The target, a bacterial putative zinc ribbon domain-containing protein: MDKFCYSCGAPLDMPDFKGISEDYCKFCIDEQGSIKPRDEIQAVVAEWLKTWQPNLNDKTALERAASYMKAMPAWAD

The starting binder, a nanobody (VHH): QLQLQESGPGLVKPSETLSLTCTVSGGSVISGFYLWSWIRQPPGKGLEWIGHILQGRTLDYNPSLENRVTISVDTSKNQFSLKLSSVTAADTAVYYCARIVFNFRLTEPLFYRGQGTLVTVSS

Predicted starting complex, target first:
Amino acid sequence: MDKFCYSCGAPLDMPDFKGISEDYCKFCIDEQGSIKPRDEIQAVVAEWLKTWQPNLNDKTALERAASYMKAMPAWAD
Amino acid sequence: QLQLQESGPGLVKPSETLSLTCTVSGGSVISGFYLWSWIRQPPGKGLEWIGHILQGRTLDYNPSLENRVTISVDTSKNQFSLKLSSVTAADTAVYYCARIVFNFRLTEPLFYRGQGTLVTVSS
């Protein structure tokens, strides 16, 4: 079974994303192992979407990042 | 081993609807946090993202196409589909289905795509 970061969906079986947590990638947690603020992670996801989705302004990218993150265990309502 | 295979008519008349299906094997269209995506490459041009669906419910579309695009999932067949309405000659392209996953490093998307299928819009 593939394992993904509960916050951002990054694959945890890749060395580039592995950190000290079993459930979160190293980019989504601080040095104490605490999850980073939601809006900080959302900004990174939004910038990633802009690298491959055309005609995506900052406002729409943040909205799509928020929608994407709602599918994640850490941010699901 | 993951495989994505596009299927559908290779010739579509102007003003009609282009309809394609991606059959996924070696993975599930609803498990994990993959963006199940349609992309296309018009002759002599670069890749253009059409849209994607996450976990069978979260949909995003290319803004320039969103009024004409529908993406849907059939979980029982492990397939996802594209419908693009009111096509013109500008919609002639090689169409690919793809699996995209988040890459925190921002340098490149991590994706796996099918072989592609040419769809020609012609009278």
């Amino acid at each position: 079974m593939d394992k993904f970061c509960y916050s951002c969906g990054a694959p945890l079986d890749m060395p580039d994303f592995k950190g000290i947590s079993e459930d979160y990638c190293k980019f989504c947690i601080d040095e104490q192992g605490s999850i980073k603020p939601r809006d900080e992670i959302q900004a990174v996801v939004a910038e990633w979407l802009k690298t491959w989705q055309p005609n995506l302004n900052d406002k729409t990218a943040l909205e799509r990042a928020a929608s994407y993150m709602k599918a994640m265990p850490a941010w699901a309502d | 081993q993951l495989q994505l295979q596009e299927s559908g008519p290779g010739l579509v008349k102007p003003s009609e609807t282009l309809s394609l299906t991606c059959t996924v094997s070696g993975g599930s269209v609803i498990s994990g946090f993959y963006l199940w995506s349609w992309i296309r490459q018009p002759p002599g041009k670069g890749l253009e993202w059409i849209g994607h669906i996450l976990q069978g419910r979260t949909l995003d579309y290319n803004p320039s196409l969103e009024n004409r695009v529908t993406i849907s999932v059939d979980t029982s067949k492990n397939q996802f589909s594209l419908k693009l309405s009111s096509v013109t000659a500008a919609d002639t392209a090689v169409y690919y289905c793809a699996r995209i996953v988040f890459n925190f490093r921002l340098t490149e998307p991590l994706f796996y795509r099918g072989q592609g299928t040419l769809v020609t819009v012609s009278s």

The site combined target helices bearing W48, W52 and Y68 with a neighbouring patch that included C8, A10, F17 and F27. The binder's CDR3 spanned the two, with F102 lying between target C8, A10, V45 and W48. CDR1 covered target F4, M72 and P73 and reached the helices through L35, while CDR2 ran along the target helix from R64 to A71. Framework residue W49 rested against target W52, Q53 and P54.

Residues are numbered sequentially along each chain, without an antibody numbering scheme. All structures and changes in binding described here were computed by a model, and none was measured. Each variant was made from, and compared with, the best design up to that point, called the parent.

The first variant combined T58I in CDR2 with N103D in CDR3. T58 had only grazed target S67, and N103 had been in similarly faint contact with target F17 and W48. Computed binding went up, and both replacements were kept. I58 settled against target S67 and A71, and D103 against F17. Closer contact at either position may have helped, but their contributions could not be separated.

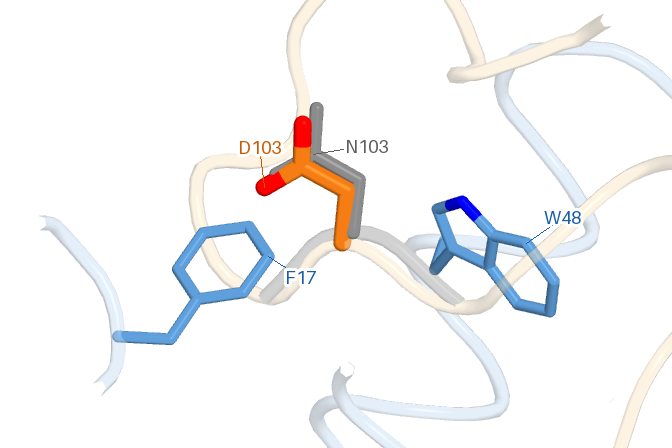
N103D is shown with the old side chain in gray, the new one in orange, and target F17 and W48 in blue. Each close-up shows one of several predicted models, with close polar atoms joined by dashes; a bond that most other predictions lack is treated as absent in the text.

R105F replaced a CDR3 arginine that formed a salt bridge with target D16 and leaned on F17. The variant ranked about level with the parent and was set aside. F105 lay against target D16, F17 and F27, while binder L106 lost contact with target E47 and W48. The added aromatic contact may have roughly offset what was given up.

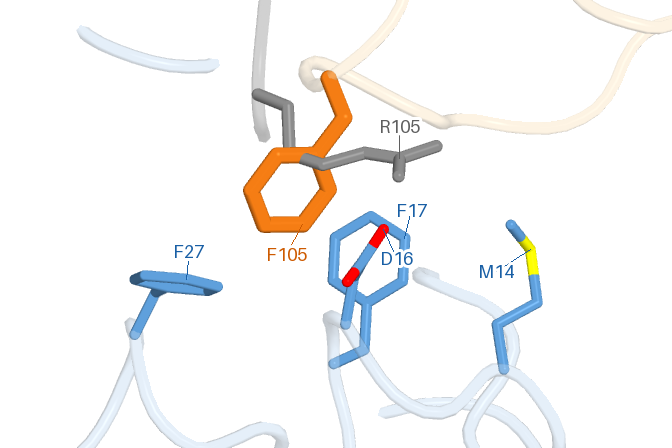
R105F is shown with target M14, D16, F17 and F27.

Next door, F104P changed a CDR3 ring that touched target F17, C25, K26 and F27. Predicted affinity was higher, and this variant became the parent. P104 kept F17 and F27 and touched target A10 in place of C25 and K26, while binder I58 lost target A71. Proline is compact and restricts the backbone, so it may have held the loop in a shape suited to this patch.

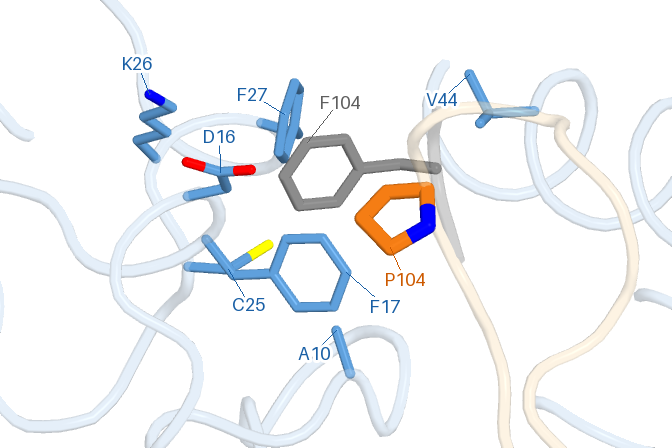
F104P is shown among target residues including A10, F17, C25, K26 and F27.

Y61W enlarged a CDR2 residue whose backbone hydrogen-bonded to target R64. Computed binding was essentially unchanged, so tyrosine stayed. W61 made the same bond, as might be expected of an interaction that does not use the side chain.

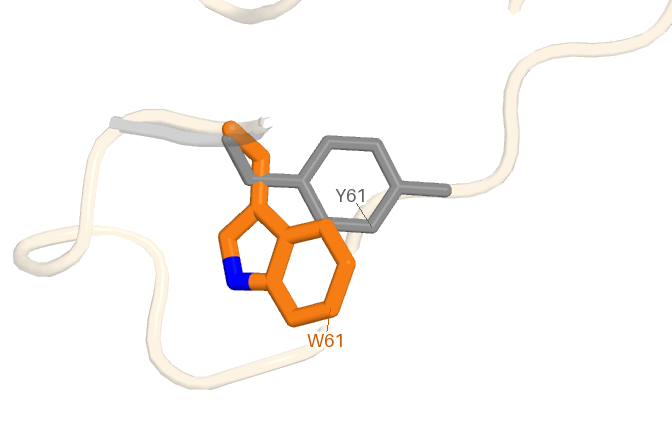
Y61W is shown with no target residue close enough to be drawn.

Another variant paired H52V in CDR2 with D103M in CDR3. Binder H52 had rested on target W52, and D103 on target F17. It ranked far worse and was dropped. V52 still touched W52, and M103 spread across target P11, M14 and F17. Elsewhere, binder L35, I58 and N62 lost target W52, S67 and P54, respectively, while binder L59 gained S67 and Y68. This suggested a less favorable seating on the helices, though neither replacement could be blamed alone.

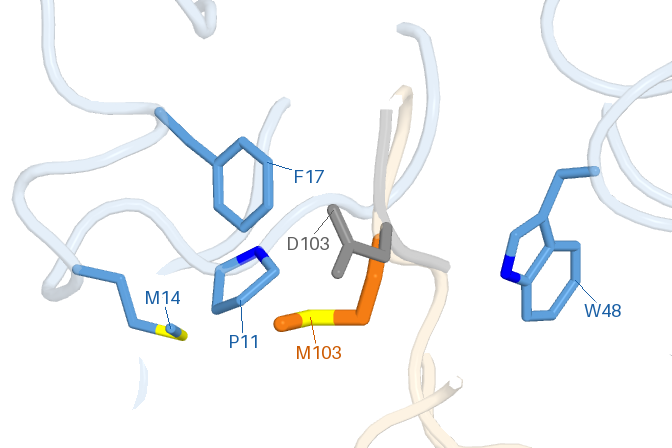
D103M is shown with target P11, M14, F17 and W48.

I100L moved the branch point of a CDR3 side chain that touched target W48 and W52. Predicted affinity held steady, and the parent was retained. L100 kept only W52, but other contacts appeared, including hydrogen bonds from binder D60 to target Q53 and from the backbone of binder T107 to target W48. The gains and the loss may have cancelled.

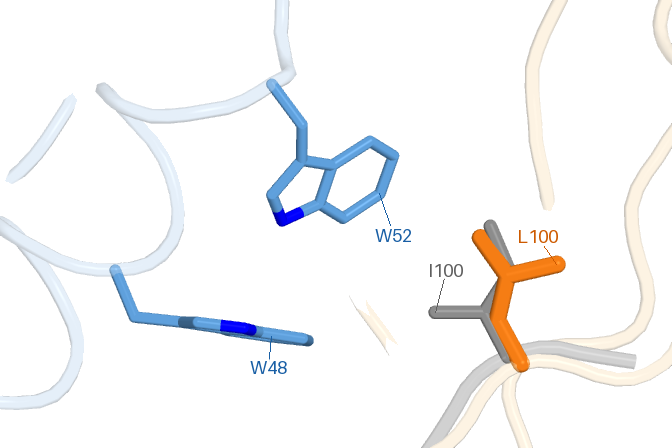
I100L is shown beside target W48 and W52.

In CDR2, R57L removed a charged side chain that only brushed target K70 and A71. The ranking hardly moved, and R57 stayed. Leucine found no stable contact with the target, which suggested that this position contributed little with either residue.

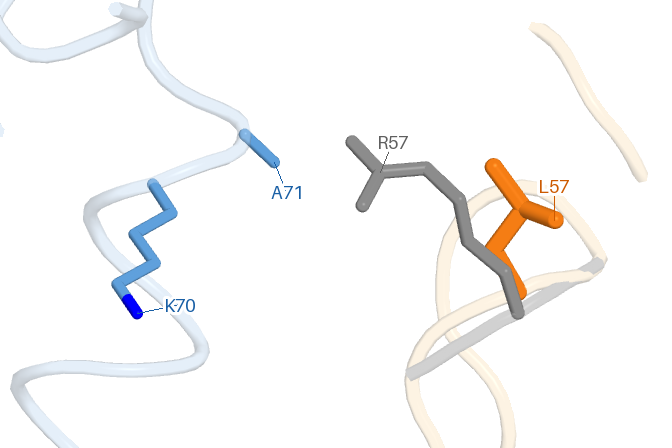
R57L is shown near target K70 and A71.

D103I put a branched hydrophobic residue in place of the CDR3 aspartate lying against target F17. Computed binding went down, so aspartate was retained. I103 touched target P11 as well as F17, but binder L106 lost target W48 and binder L110 lost F17. The bulkier side chain may have displaced the rest of the loop, costing more than its own added contact was worth.

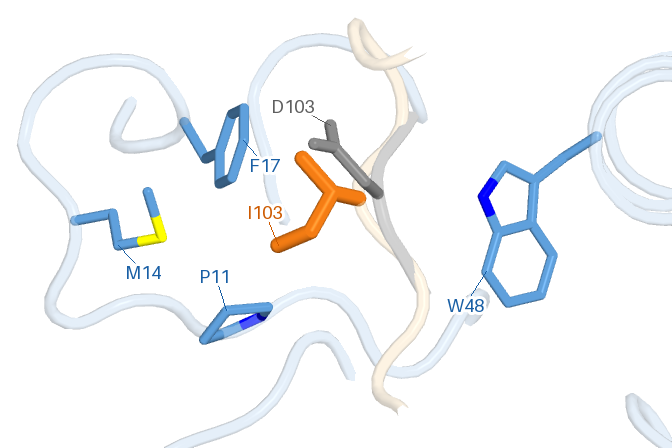
D103I is shown with target P11, M14, F17 and W48.

P104E introduced an acid where the CDR3 proline touched target A10, F17 and F27. Predicted affinity was far lower, and the variant was discarded. E104 kept the two phenylalanines but lost A10, and farther away binder W49 and N62 both lost target P54. A charge is costly to bury among nonpolar residues, and that cost, together with a more flexible backbone, plausibly accounted for the drop.

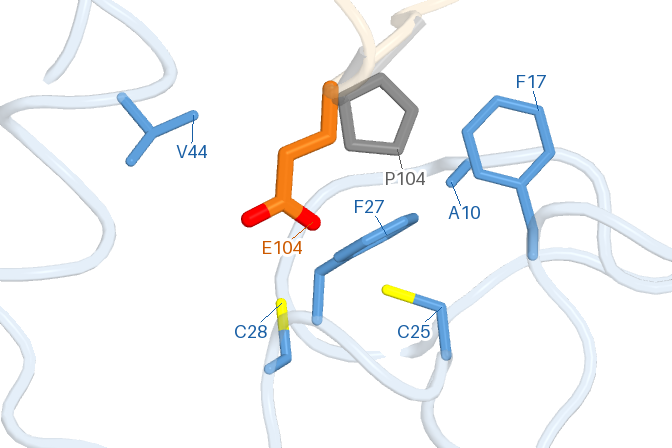
P104E is shown among target residues including A10, F17 and F27.

L106N made a CDR3 position polar where leucine had touched target V44, E47 and W48. It ranked about the same and was not carried forward. N106 stayed against E47 and hydrogen-bonded to the backbone of W48. Either that bond made up for the lost hydrophobic contact, or the leucine had contributed little.

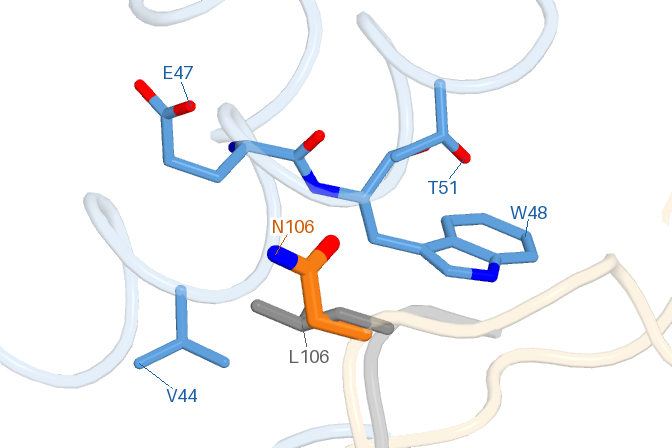
L106N is shown with target V44, E47, W48 and T51.

P104V exchanged the proline against target A10, F17 and F27 for a nonpolar residue of similar size. The variant ranked worse, and proline stayed. V104 touched F17 and F27 but missed A10, and binder D103 lost target F17. Being small and hydrophobic was apparently not enough, which pointed to proline's ring shape or backbone restraint as the useful feature.

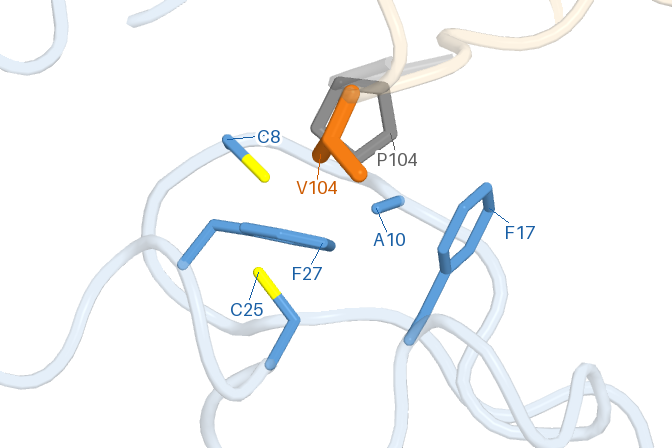
P104V is shown with target C8, A10, F17, C25 and F27.

R105W placed the largest aromatic side chain where the CDR3 arginine paired with target D16 and touched F17. Computed binding fell sharply, and the parent stood. W105 lay against a different set of target residues, C8, F27, C28 and V44, while binder L35, L54 and I58 lost target Y68, A71 and S67, respectively. Since phenylalanine had been tolerated in an earlier parent, the missing salt bridge was probably not the whole explanation. The larger ring may have pulled the binder out of position.

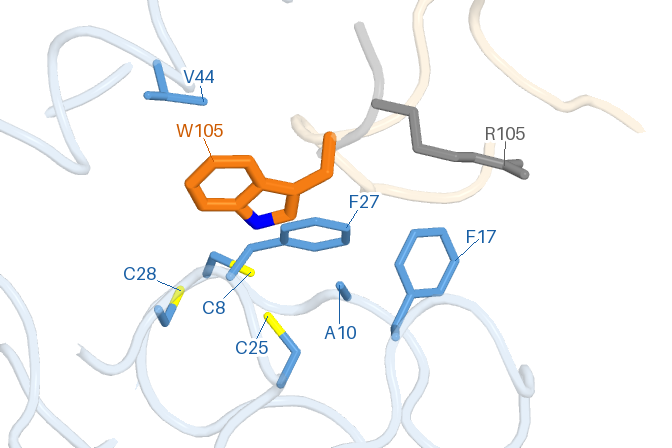
R105W is shown among target residues including C8, F17, F27, C28 and V44.

In CDR1, G32R added a long, charged side chain where glycine had made only glancing contact with target F4. This variant ranked better and became the parent. R32 hydrogen-bonded to the backbone of target A71 and lay along A71 and P73. Binder Q55 also gained A71, although D103 loosened its contact with target F17. Arginine probably helped by extending the interface to a surface that glycine could not reach.

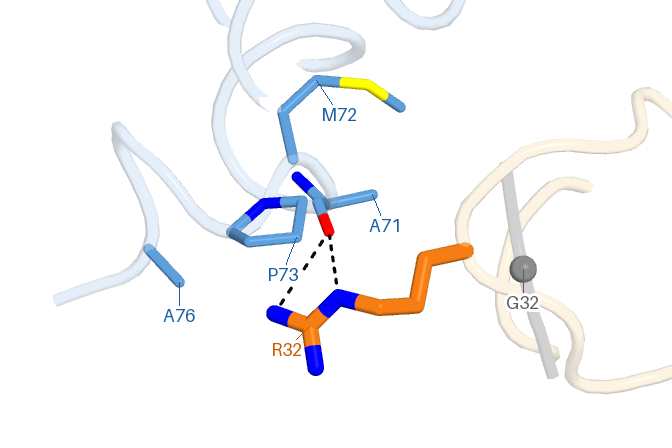
G32R is shown with target A71, M72, P73 and A76, with the old binder laid onto the new pose.

F102M and D103K were then made together in CDR3. F102 had been nestled among target C8, G9, A10, V45 and W48, whereas D103 now only skimmed F17 and W48. Predicted affinity was much lower, and neither was kept. M102 touched target V45, W48 and Y68 but left the C8 to A10 loop. K103 met target M14 and F17 and made a backbone hydrogen bond to W48, while binder R105 lost its salt bridge to target D16. The missing ring, the reversed charge or both could have been responsible.

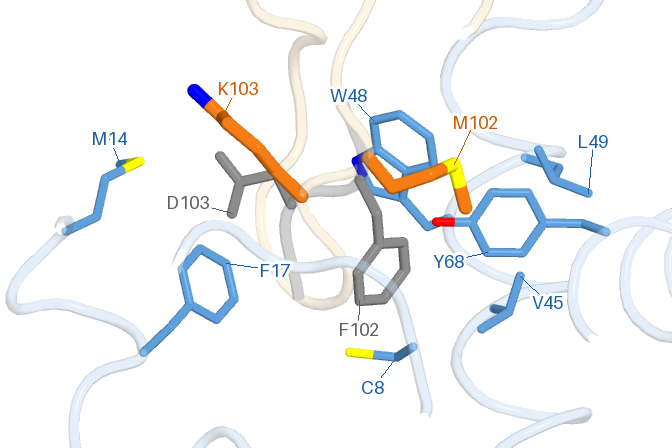
F102M and D103K are shown among target residues including C8, M14, F17, V45, W48 and Y68.

Y34F removed the hydroxyl from a CDR1 tyrosine that hydrogen-bonded to target D2 and rested on F4. Computed binding stayed about where it was, and tyrosine remained. F34 kept the contact with F4 but lost the bond. That bond may have been worth little, as is common when water can take a partner's place.

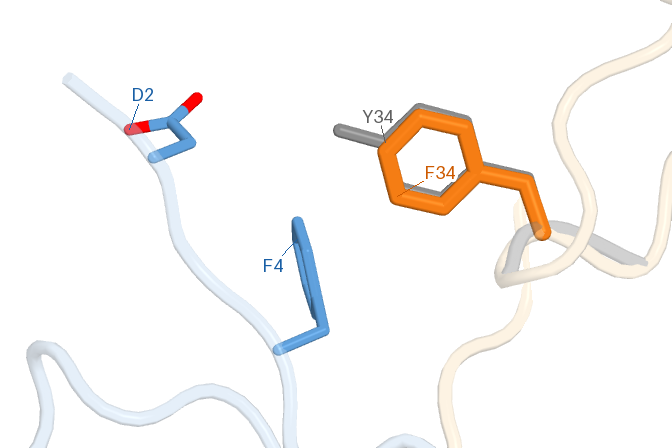
Y34F is shown beside target D2 and F4.

L35I reshaped the CDR1 leucine that sat against target W48, W52 and Y68. It ranked worse than the parent and was dropped. I35 reached W48 and Y68 but not W52, and the backbone hydrogen bond from binder Y61 to target R64 disappeared, although binder R57 gained a bond to target S67. Isoleucine branches closer to the backbone and seemingly fitted this aromatic cluster less well.

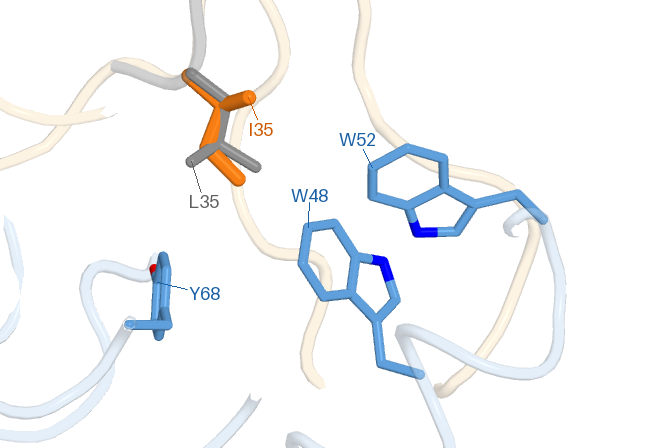
L35I is shown with target W48, W52 and Y68.

L106G removed the CDR3 side chain that, in this parent, touched target E47 and W48. Predicted affinity was little changed, and leucine stayed. G106 made only faint contact with target W48 and T51. Taken with the asparagine variant, this suggested that the leucine added little despite lying at the interface.

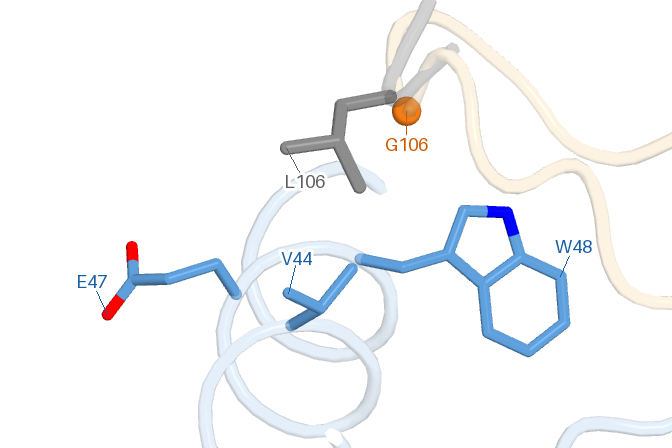
L106G is shown near target V44, E47 and W48.

F102Y added a hydroxyl to the CDR3 ring held among target C8, G9, A10, V45 and W48. The variant ranked on a par with the parent, which was retained. Y102 touched the same residues, so the pocket appeared to accept the hydroxyl without gaining from it.

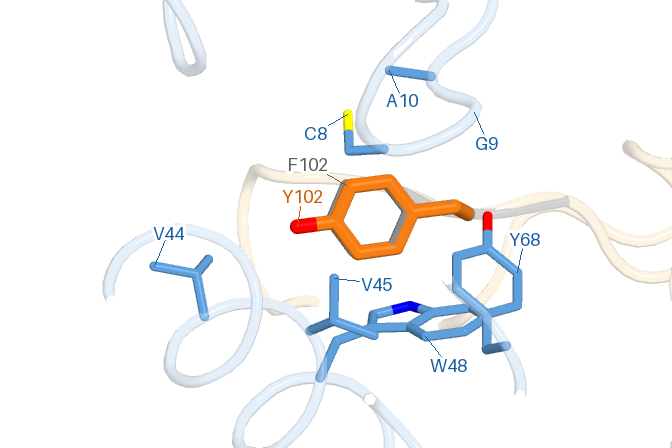
F102Y is shown among target residues including C8, G9, A10, V45 and W48.

F102V put a short, branched side chain in place of that same ring between target C8, G9, A10, V45 and W48. Computed binding went down steeply, and phenylalanine was kept. The model could not place this variant on the target with confidence, so no new contacts could be described. Valine was presumably too small to bridge the target's loop and helix as phenylalanine and tyrosine had.

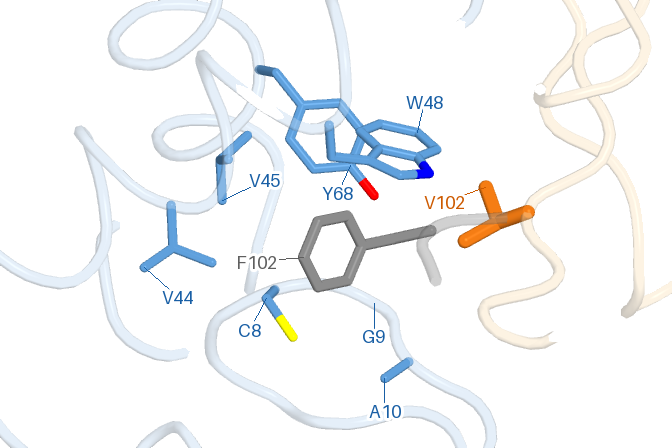
F102V is shown among target residues including C8, G9, A10, V45 and W48.

The best design overall carried G32R, T58I, N103D and F104P. It ranked far better than the starting binder, and its interface was predicted with confidence.

Its sequence: QLQLQESGPGLVKPSETLSLTCTVSGGSVISRFYLWSWIRQPPGKGLEWIGHILQGRILDYNPSLENRVTISVDTSKNQFSLKLSSVTAADTAVYYCARIVFDPRLTEPLFYRGQGTLVTVSS

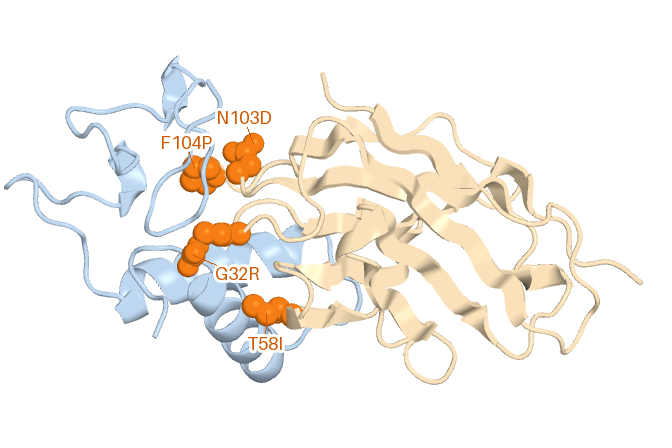
The whole final complex is shown with the target in pale blue, the binder in pale orange, and the side chains that differ from the start as orange spheres.

Taken together, the predictions favored a binder whose CDR3 set an aromatic ring, phenylalanine or tyrosine, at 102 between the target's C8 to A10 loop and W48, with proline at 104 against target A10, F17 and F27. In CDR1 they favored leucine at 35 against the target's aromatic cluster and arginine at 32 reaching the backbone of target A71. Isoleucine at 58 and aspartate at 103 were favored as a pair, and aspartate also outranked isoleucine at 103 in a direct comparison. Binder F33, W49 and D60 contributed further contacts but were never varied.

The predictions were largely indifferent to the replacements tried at binder positions 34, 57, 61, 100 and 106, and accepted arginine or phenylalanine at 105. They disfavored valine at 102, glutamate or valine at 104, tryptophan at 105 and isoleucine at 35, as well as the pairs H52V with D103M and F102M with D103K. In the model, this target favored side chains shaped to fit its hydrophobic patches, and added bulk was best avoided where it came at the expense of neighbouring contacts.